# Editing a nanobody against a DUF2911 domain-containing protein

The target was a DUF2911 domain-containing protein from Bacteroidota.

Target sequence: MWGKRLLISAMFLSLLALVTTRAQEAAKPRPSPMAVTTVKYKDAYIKITYSQPLKRGREIFGSLVPYGQVWRLGANEATEITATKNISLNGFLLKAGTYSMFAIPQKDKWTIIINSELGLWGAYNYNYRLDVLRFDIPVQTTTGAIYEPFTLQFDQRNDVADLLILWDRIKLSIPVKFIN

Starting nanobody, numbered sequentially along the chain: DVQLVESGGGLVQPGGSLRLSCAASGRTLGLGVTGWFRQAPGKAREFVVAIFLSGYTADAVSLEGRFTISRDNAKNTVYLQINSLRPEDTAVYYCASDREGRYSSFDSAEGYAYWGQGTLVTVSS

All structures and binding effects described here were computed, and none should be taken as an experimental finding.

## Candidate 1: p.Tyr56His

The binder's Tyr56, in CDR2, lay against target Val132 and hydrogen-bonded to the target backbone at Leu93 and Lys95. When histidine was introduced, predicted binding held steady. His56 kept the Val132 contact but lost the hydrogen bonds, suggesting that the ring mattered more than those bonds. The starting design remained the parent sequence.

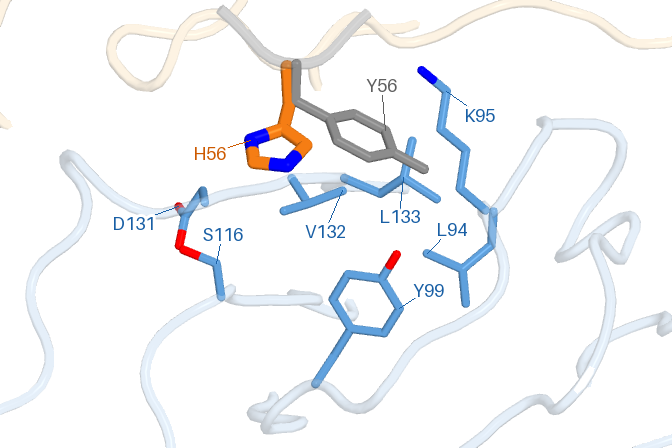
The p.Tyr56His edit near target Lys95 and Val132, with the old side chain in gray, the new one in orange and target residues in blue. Only one of the repeated predictions is pictured each time, with dashes for its possible hydrogen bonds; the text goes by what most predictions agree on, which may be fewer bonds.

## Candidate 2: p.Asp107Glu

Asp107, in the binder's CDR3, rested against target Phe92. Grafting glutamate onto the parent sequence left its predicted grip about the same, and the edit was not kept. The longer side chain also reached target Phe135 and hydrogen-bonded to the backbone of target Asp136, while binder Ser105 gained a bond to that aspartate. Repulsion between the two nearby carboxylates may have offset these gains.

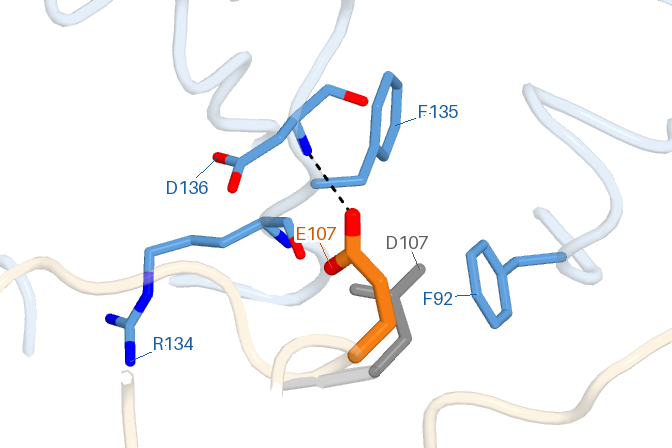
The p.Asp107Glu edit with target Phe92, Phe135 and Asp136.

## Candidate 3: p.Tyr56Arg

Arginine replaced the binder tyrosine that touched target Val132 and the backbone of Leu93 and Lys95. Carrying this edit, the binder was predicted to interact far more weakly than the parent sequence, and it could not be placed reliably on the target. A long, flexible cation was probably a poor substitute for a ring beside valine, particularly with target Lys95 nearby.

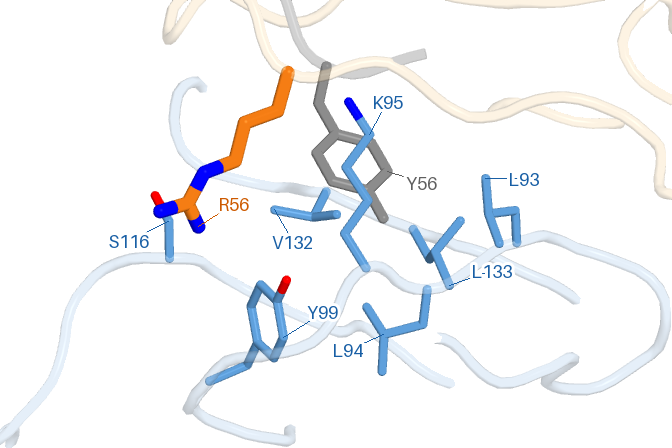
The p.Tyr56Arg edit with target Leu93, Lys95 and Val132.

## Candidate 4: p.Phe106Tyr

The binder's Phe106, in CDR3, nestled against target Phe92, Leu133 and Arg134. With tyrosine introduced, we saw far looser predicted binding and no trustworthy model of the complex. Since only a hydroxyl had been added, I inferred that this site lacked either the room or a polar partner for it.

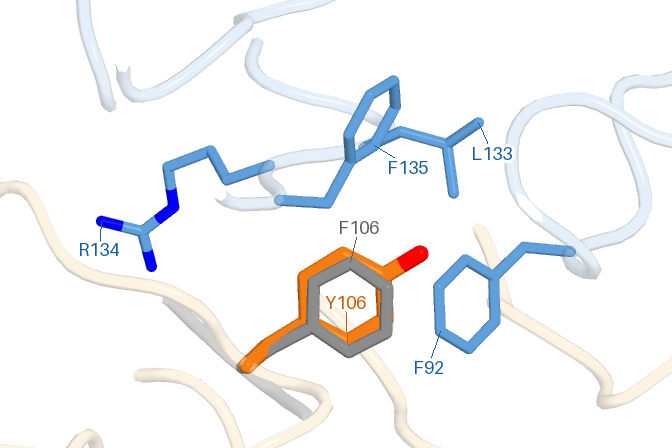
The p.Phe106Tyr edit with target Phe92, Leu133 and Arg134.

## Candidate 5: p.Ser104Gly

Ser104, in the binder's CDR3, hydrogen-bonded through its backbone to target Arg134. Putting glycine into the parent sequence made little difference to its modelled grip. Gly104 made the same bond, so the serine side chain appeared dispensable, though its removal offered no reason to keep the edit.

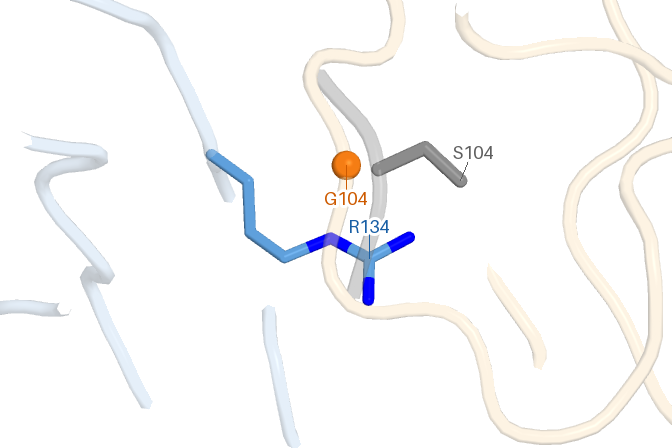
The p.Ser104Gly edit beside target Arg134.

## Candidate 6: p.Tyr103Glu

The binder's Tyr103, also in CDR3, leaned on target Ile104, Tyr126 and Tyr128. Carrying glutamate there, the binder formed a weaker predicted interaction than the parent sequence did, and its position became uncertain. The likely cost was placing a carboxylate, which favors water, against an aliphatic and aromatic patch.

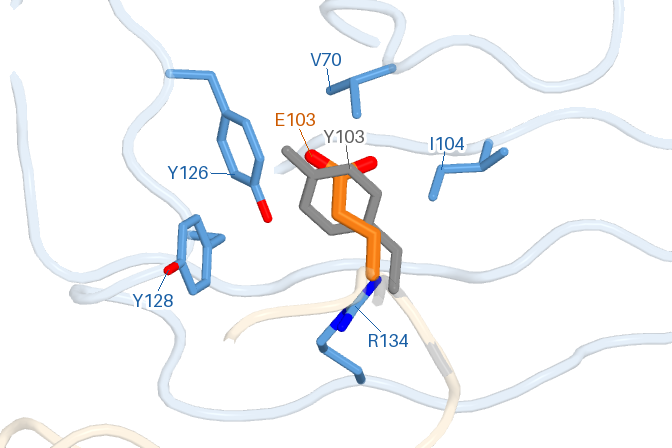
The p.Tyr103Glu edit with target Ile104, Tyr126 and Tyr128.

## Candidate 7: p.Phe106Trp

This edit enlarged the binder ring that sat among target Phe92, Leu133 and Arg134. Once tryptophan was introduced, predicted binding became far looser, with no dependable docking arrangement. Together with the tyrosine result, this suggested a snug site that suited phenylalanine but not a larger ring bearing a polar group.

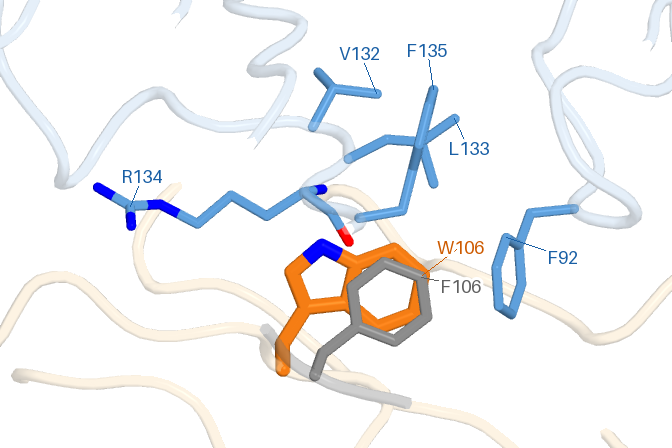
The p.Phe106Trp edit with target Phe92, Leu133, Arg134 and Phe135.

## Candidate 8: p.Gly101Met

Gly101, in the binder's CDR3, had no persistent contact with the target. Grafting in methionine left the predicted grip essentially unchanged, and the parent sequence stayed. The backbone of Met101 hydrogen-bonded to target Arg134, and binder Ser105 bonded to target Asp136. The added side chain itself found no partner, which may explain the lack of benefit.

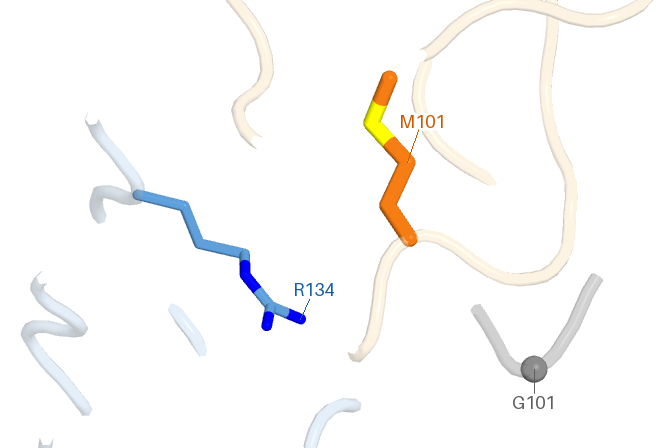
The p.Gly101Met edit beside target Arg134, with the old binder superposed on the new pose.

## Candidate 9: p.Tyr56Pro

Proline took the place of binder Tyr56, the neighbor of target Leu93, Lys95 and Val132. This candidate's computed interaction was weaker than that of the parent sequence. Pro56 still touched Val132, and binder Ser54 gained a hydrogen bond to the backbone of target Arg129, but the tyrosine's bonds disappeared. Histidine had lost those too at no evident cost, so I suspected the missing flat ring or proline's constraint on the loop.

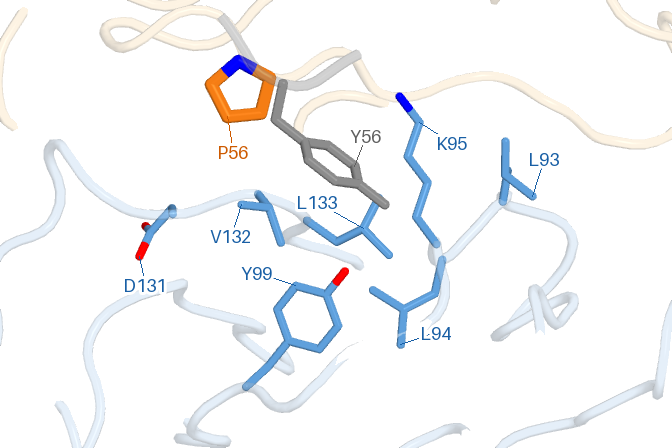
The p.Tyr56Pro edit with target Leu93, Lys95 and Val132.

## Candidate 10: p.Ser54Glu

Ser54, in the binder's CDR2, hydrogen-bonded to the backbone of target Asp131. Introducing glutamate gave looser predicted binding, and the complex could not be modelled with confidence. A longer, negatively charged side chain may have been crowded against the target loop or repelled by Asp131.

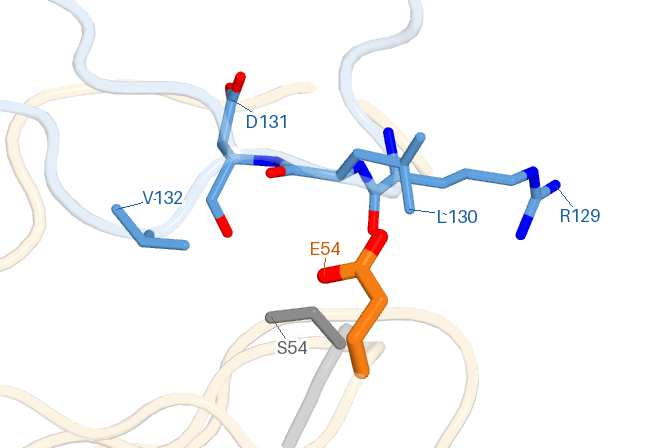
The p.Ser54Glu variant superposed on the earlier design's pose, with target Arg129, Leu130, Asp131 and Val132.

## Candidate 11: p.Tyr103Leu

Leucine replaced the binder tyrosine that lay across target Ile104, Tyr126 and Tyr128. Grafting it onto the parent sequence improved the predicted grip, and this candidate became the new parent sequence. Leu103 made a backbone hydrogen bond to target Arg134 but did not steadily retain the tyrosine's packing, so the contacts explained the gain only in part. Given the glutamate result, a compact nonpolar side chain plausibly suited these surroundings while letting the loop settle differently.

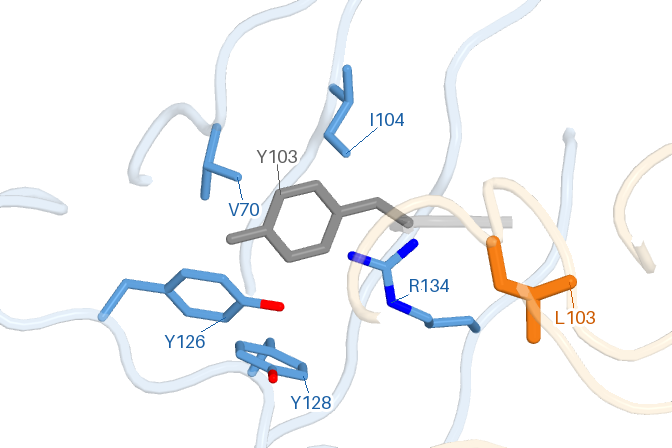
The p.Tyr103Leu edit with target Ile104, Tyr126, Tyr128 and Arg134.

## Candidate 12: p.Asp107Gln

In the parent sequence, now containing Leu103, binder Asp107 still touched target Phe92. Carrying glutamine instead, the binder roughly matched the parent sequence in predicted strength, and the edit was set aside. Gln107 reached target Phe135 as well, as glutamate had. Because a neutral side chain did no better than an acidic one, neither charge nor extra reach seemed decisive here.

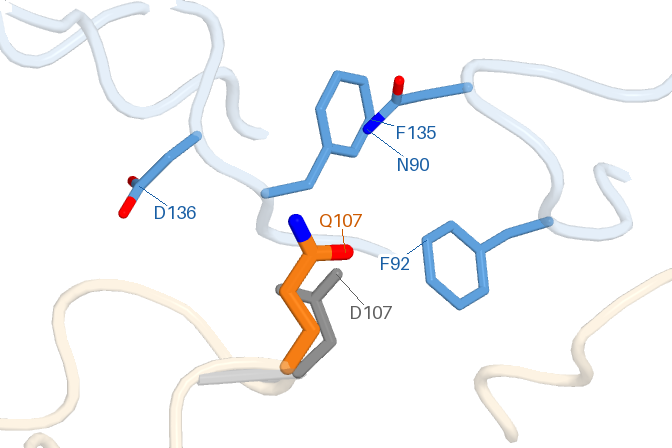
The p.Asp107Gln edit with target Phe92, Phe135 and Asp136.

## Candidate 13: p.Tyr56His

In the Leu103 background, binder Tyr56 contacted target Val132 and hydrogen-bonded to the backbone of target Lys95. When histidine was introduced, modelled binding stayed level, so tyrosine was retained. His56 preserved only the Val132 contact, again implying that the hydrogen bond contributed little.

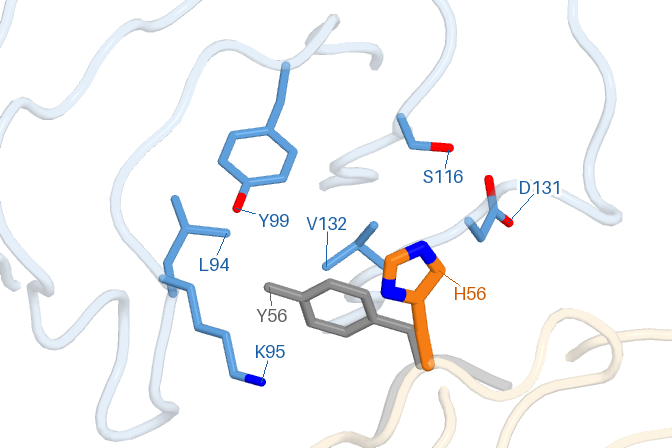
The p.Tyr56His edit with target Lys95, Ser116 and Val132.

## Candidate 14: p.Leu53Tyr

Leu53, in the binder's CDR2, lay alongside target Arg129. Swapping tyrosine into the parent sequence did not appreciably alter its predicted grip. Tyr53 touched the same arginine and nothing new. Aromatic rings can stack favorably with arginine, but this one apparently offered no more than leucine, which stayed.

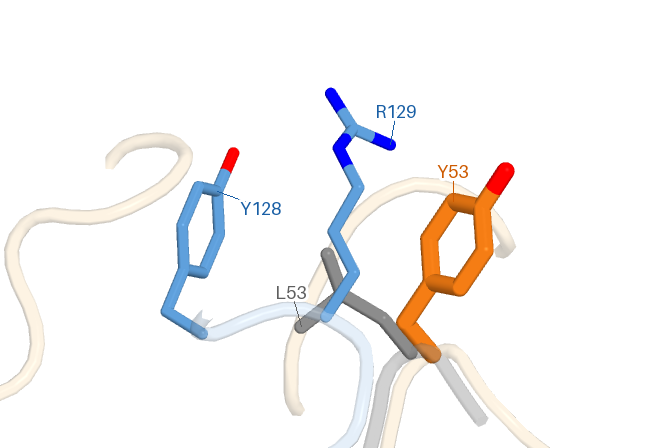
The p.Leu53Tyr edit with target Tyr128 and Arg129.

## Candidate 15: p.Leu53Phe

Phenylalanine was next substituted for the same binder leucine beside target Arg129. With this edit, the computed interaction was on a par with that of the parent sequence, which was again left as it was. Phe53 also contacted only Arg129. The position seemed to accept a range of bulky, largely nonpolar side chains, with or without a hydroxyl.

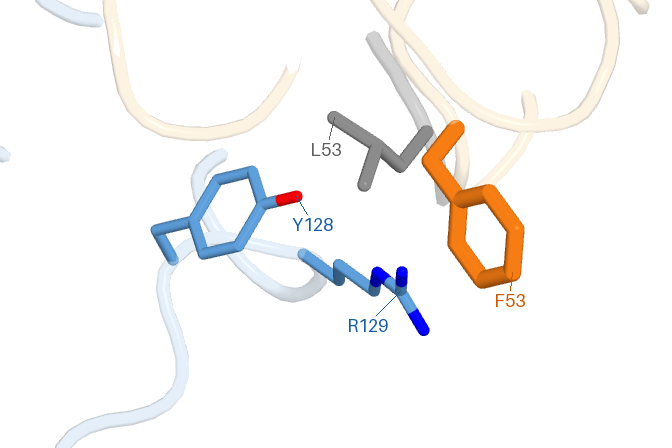
The p.Leu53Phe edit with target Tyr128 and Arg129.

## Candidate 16: p.Asp98Gln

Asp98, near the beginning of the binder's CDR3, made no lasting contact with the target. With glutamine introduced, we saw far tighter predicted binding, and the edit joined Leu103 in the parent sequence.

Gln98 hydrogen-bonded to target Arg134. Binder Leu103 gave up its own backbone bond to that arginine and settled against target Ile104 and Tyr128, while binder Tyr56 regained its bond to the backbone of target Leu93. Trading an acid for an amide near arginine might look unpromising, but the aspartate had formed no steady salt bridge. Glutamine's extra length probably let it reach Arg134 and helped seat the rest of the loop.

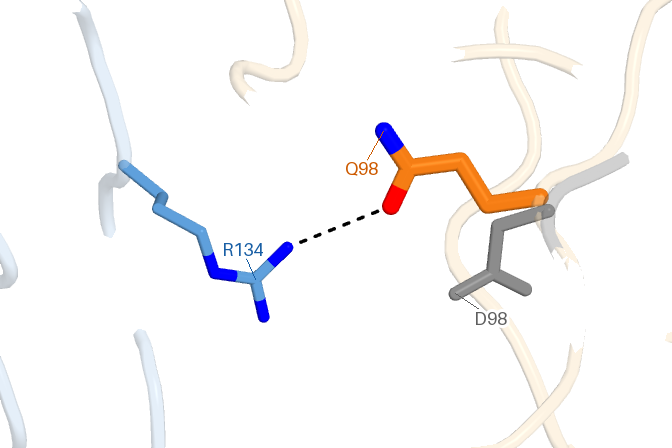
The p.Asp98Gln edit beside target Arg134.

## Candidate 17: p.Ser54Ala

By this point, binder Ser54 touched target Leu130, hydrogen-bonded to the backbone of target Asp131 and shared a main-chain bond with target Arg129. Grafting alanine onto the parent sequence improved its predicted grip, and the edit was carried forward with Gln98 and Leu103.

Ala54 only grazed Arg129 and Leu130. Binder Tyr56 left its backbone partners, target Leu93 and Lys95, to touch and hydrogen-bond with target Ser116, and the backbone of binder Arg102 bonded to target Arg134. The benefit may therefore have been indirect, with the loss of the serine's bonds letting the loops reseat. A preference for a small, uncharged residue would also fit the glutamate result.

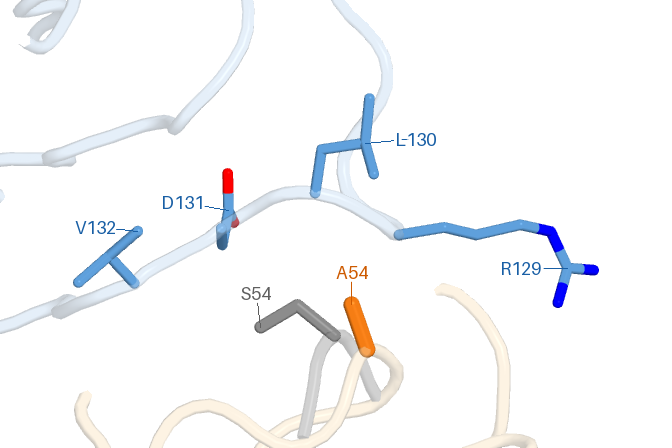
The p.Ser54Ala edit with target Arg129, Leu130, Asp131 and Val132.

## Candidate 18: p.Tyr56His

Binder Tyr56 now lay against target Ser116 and Val132, with a hydrogen bond to the serine. Carrying histidine, the binder formed a predicted interaction comparable to that of the parent sequence, and the edit was not adopted. His56 touched only Val132, and the bond from binder Arg102 to target Arg134 was lost. A flat ring beside Val132 once more seemed sufficient.

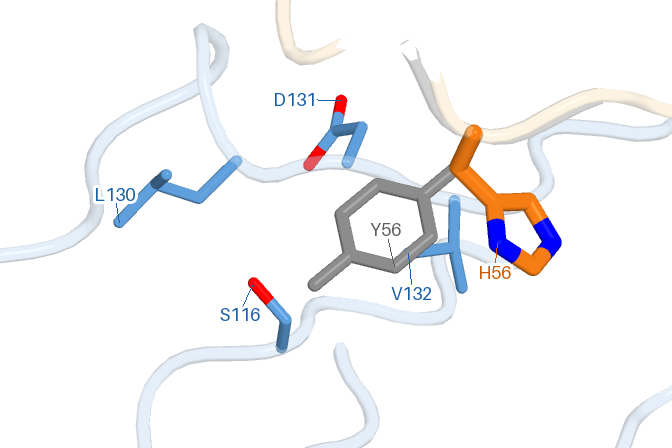
The p.Tyr56His edit with target Ser116, Asp131 and Val132.

## The final design and what this target wants

The best design was candidate 17, p.Ser54Ala/p.Asp98Gln/p.Tyr103Leu. It was predicted to bind far better than the starting nanobody, with a confidently modelled interface.

Final sequence: DVQLVESGGGLVQPGGSLRLSCAASGRTLGLGVTGWFRQAPGKAREFVVAIFLAGYTADAVSLEGRFTISRDNAKNTVYLQINSLRPEDTAVYYCASQREGRLSSFDSAEGYAYWGQGTLVTVSS

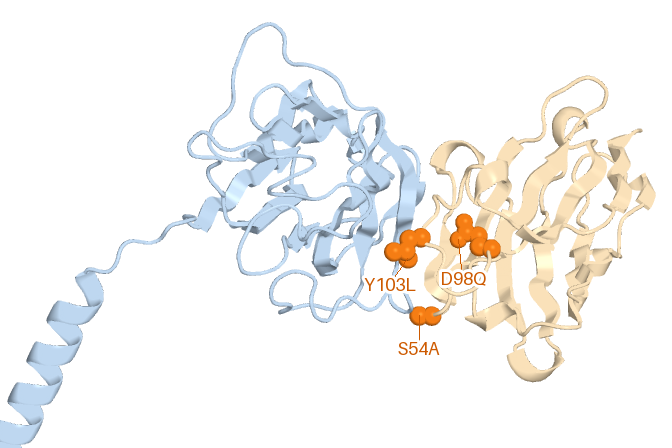
The whole final complex, with the target in pale blue, the binder in pale orange and the side chains that differ from the start as orange spheres.

The modelled interface centered on target Phe92 and the stretch from Tyr128 to Phe135. Binder Phe47, Ala60, Val61, Phe106 and Asp107 gathered around Phe92, while binder Asp59 and Val61 made main-chain bonds to target Leu93 and Gly91, respectively. Binder Phe52 covered target Asp131 through Arg134, and binder Glu100 formed a salt bridge with target Arg129. Of these binder positions, only 106 and 107 were varied. Target Arg134 was the polar hub, engaging Gln98 and the binder backbone at 102, 104 and 106.

In the binder, the predictions favored glutamine at 98 to reach Arg134, phenylalanine at 106 against Phe92 and Leu133, and leucine at 103 against Ile104 and Tyr128. They also favored a small, neutral residue at 54, preferably alanine, and a flat ring, tyrosine or histidine, at 56 beside Val132. Positions 53, 101, 104 and 107 tolerated the substitutions tried without gaining from them. The predictions argued against glutamate at 54 or 103, against proline at 56, and most strongly against arginine at 56 and tyrosine or tryptophan at 106.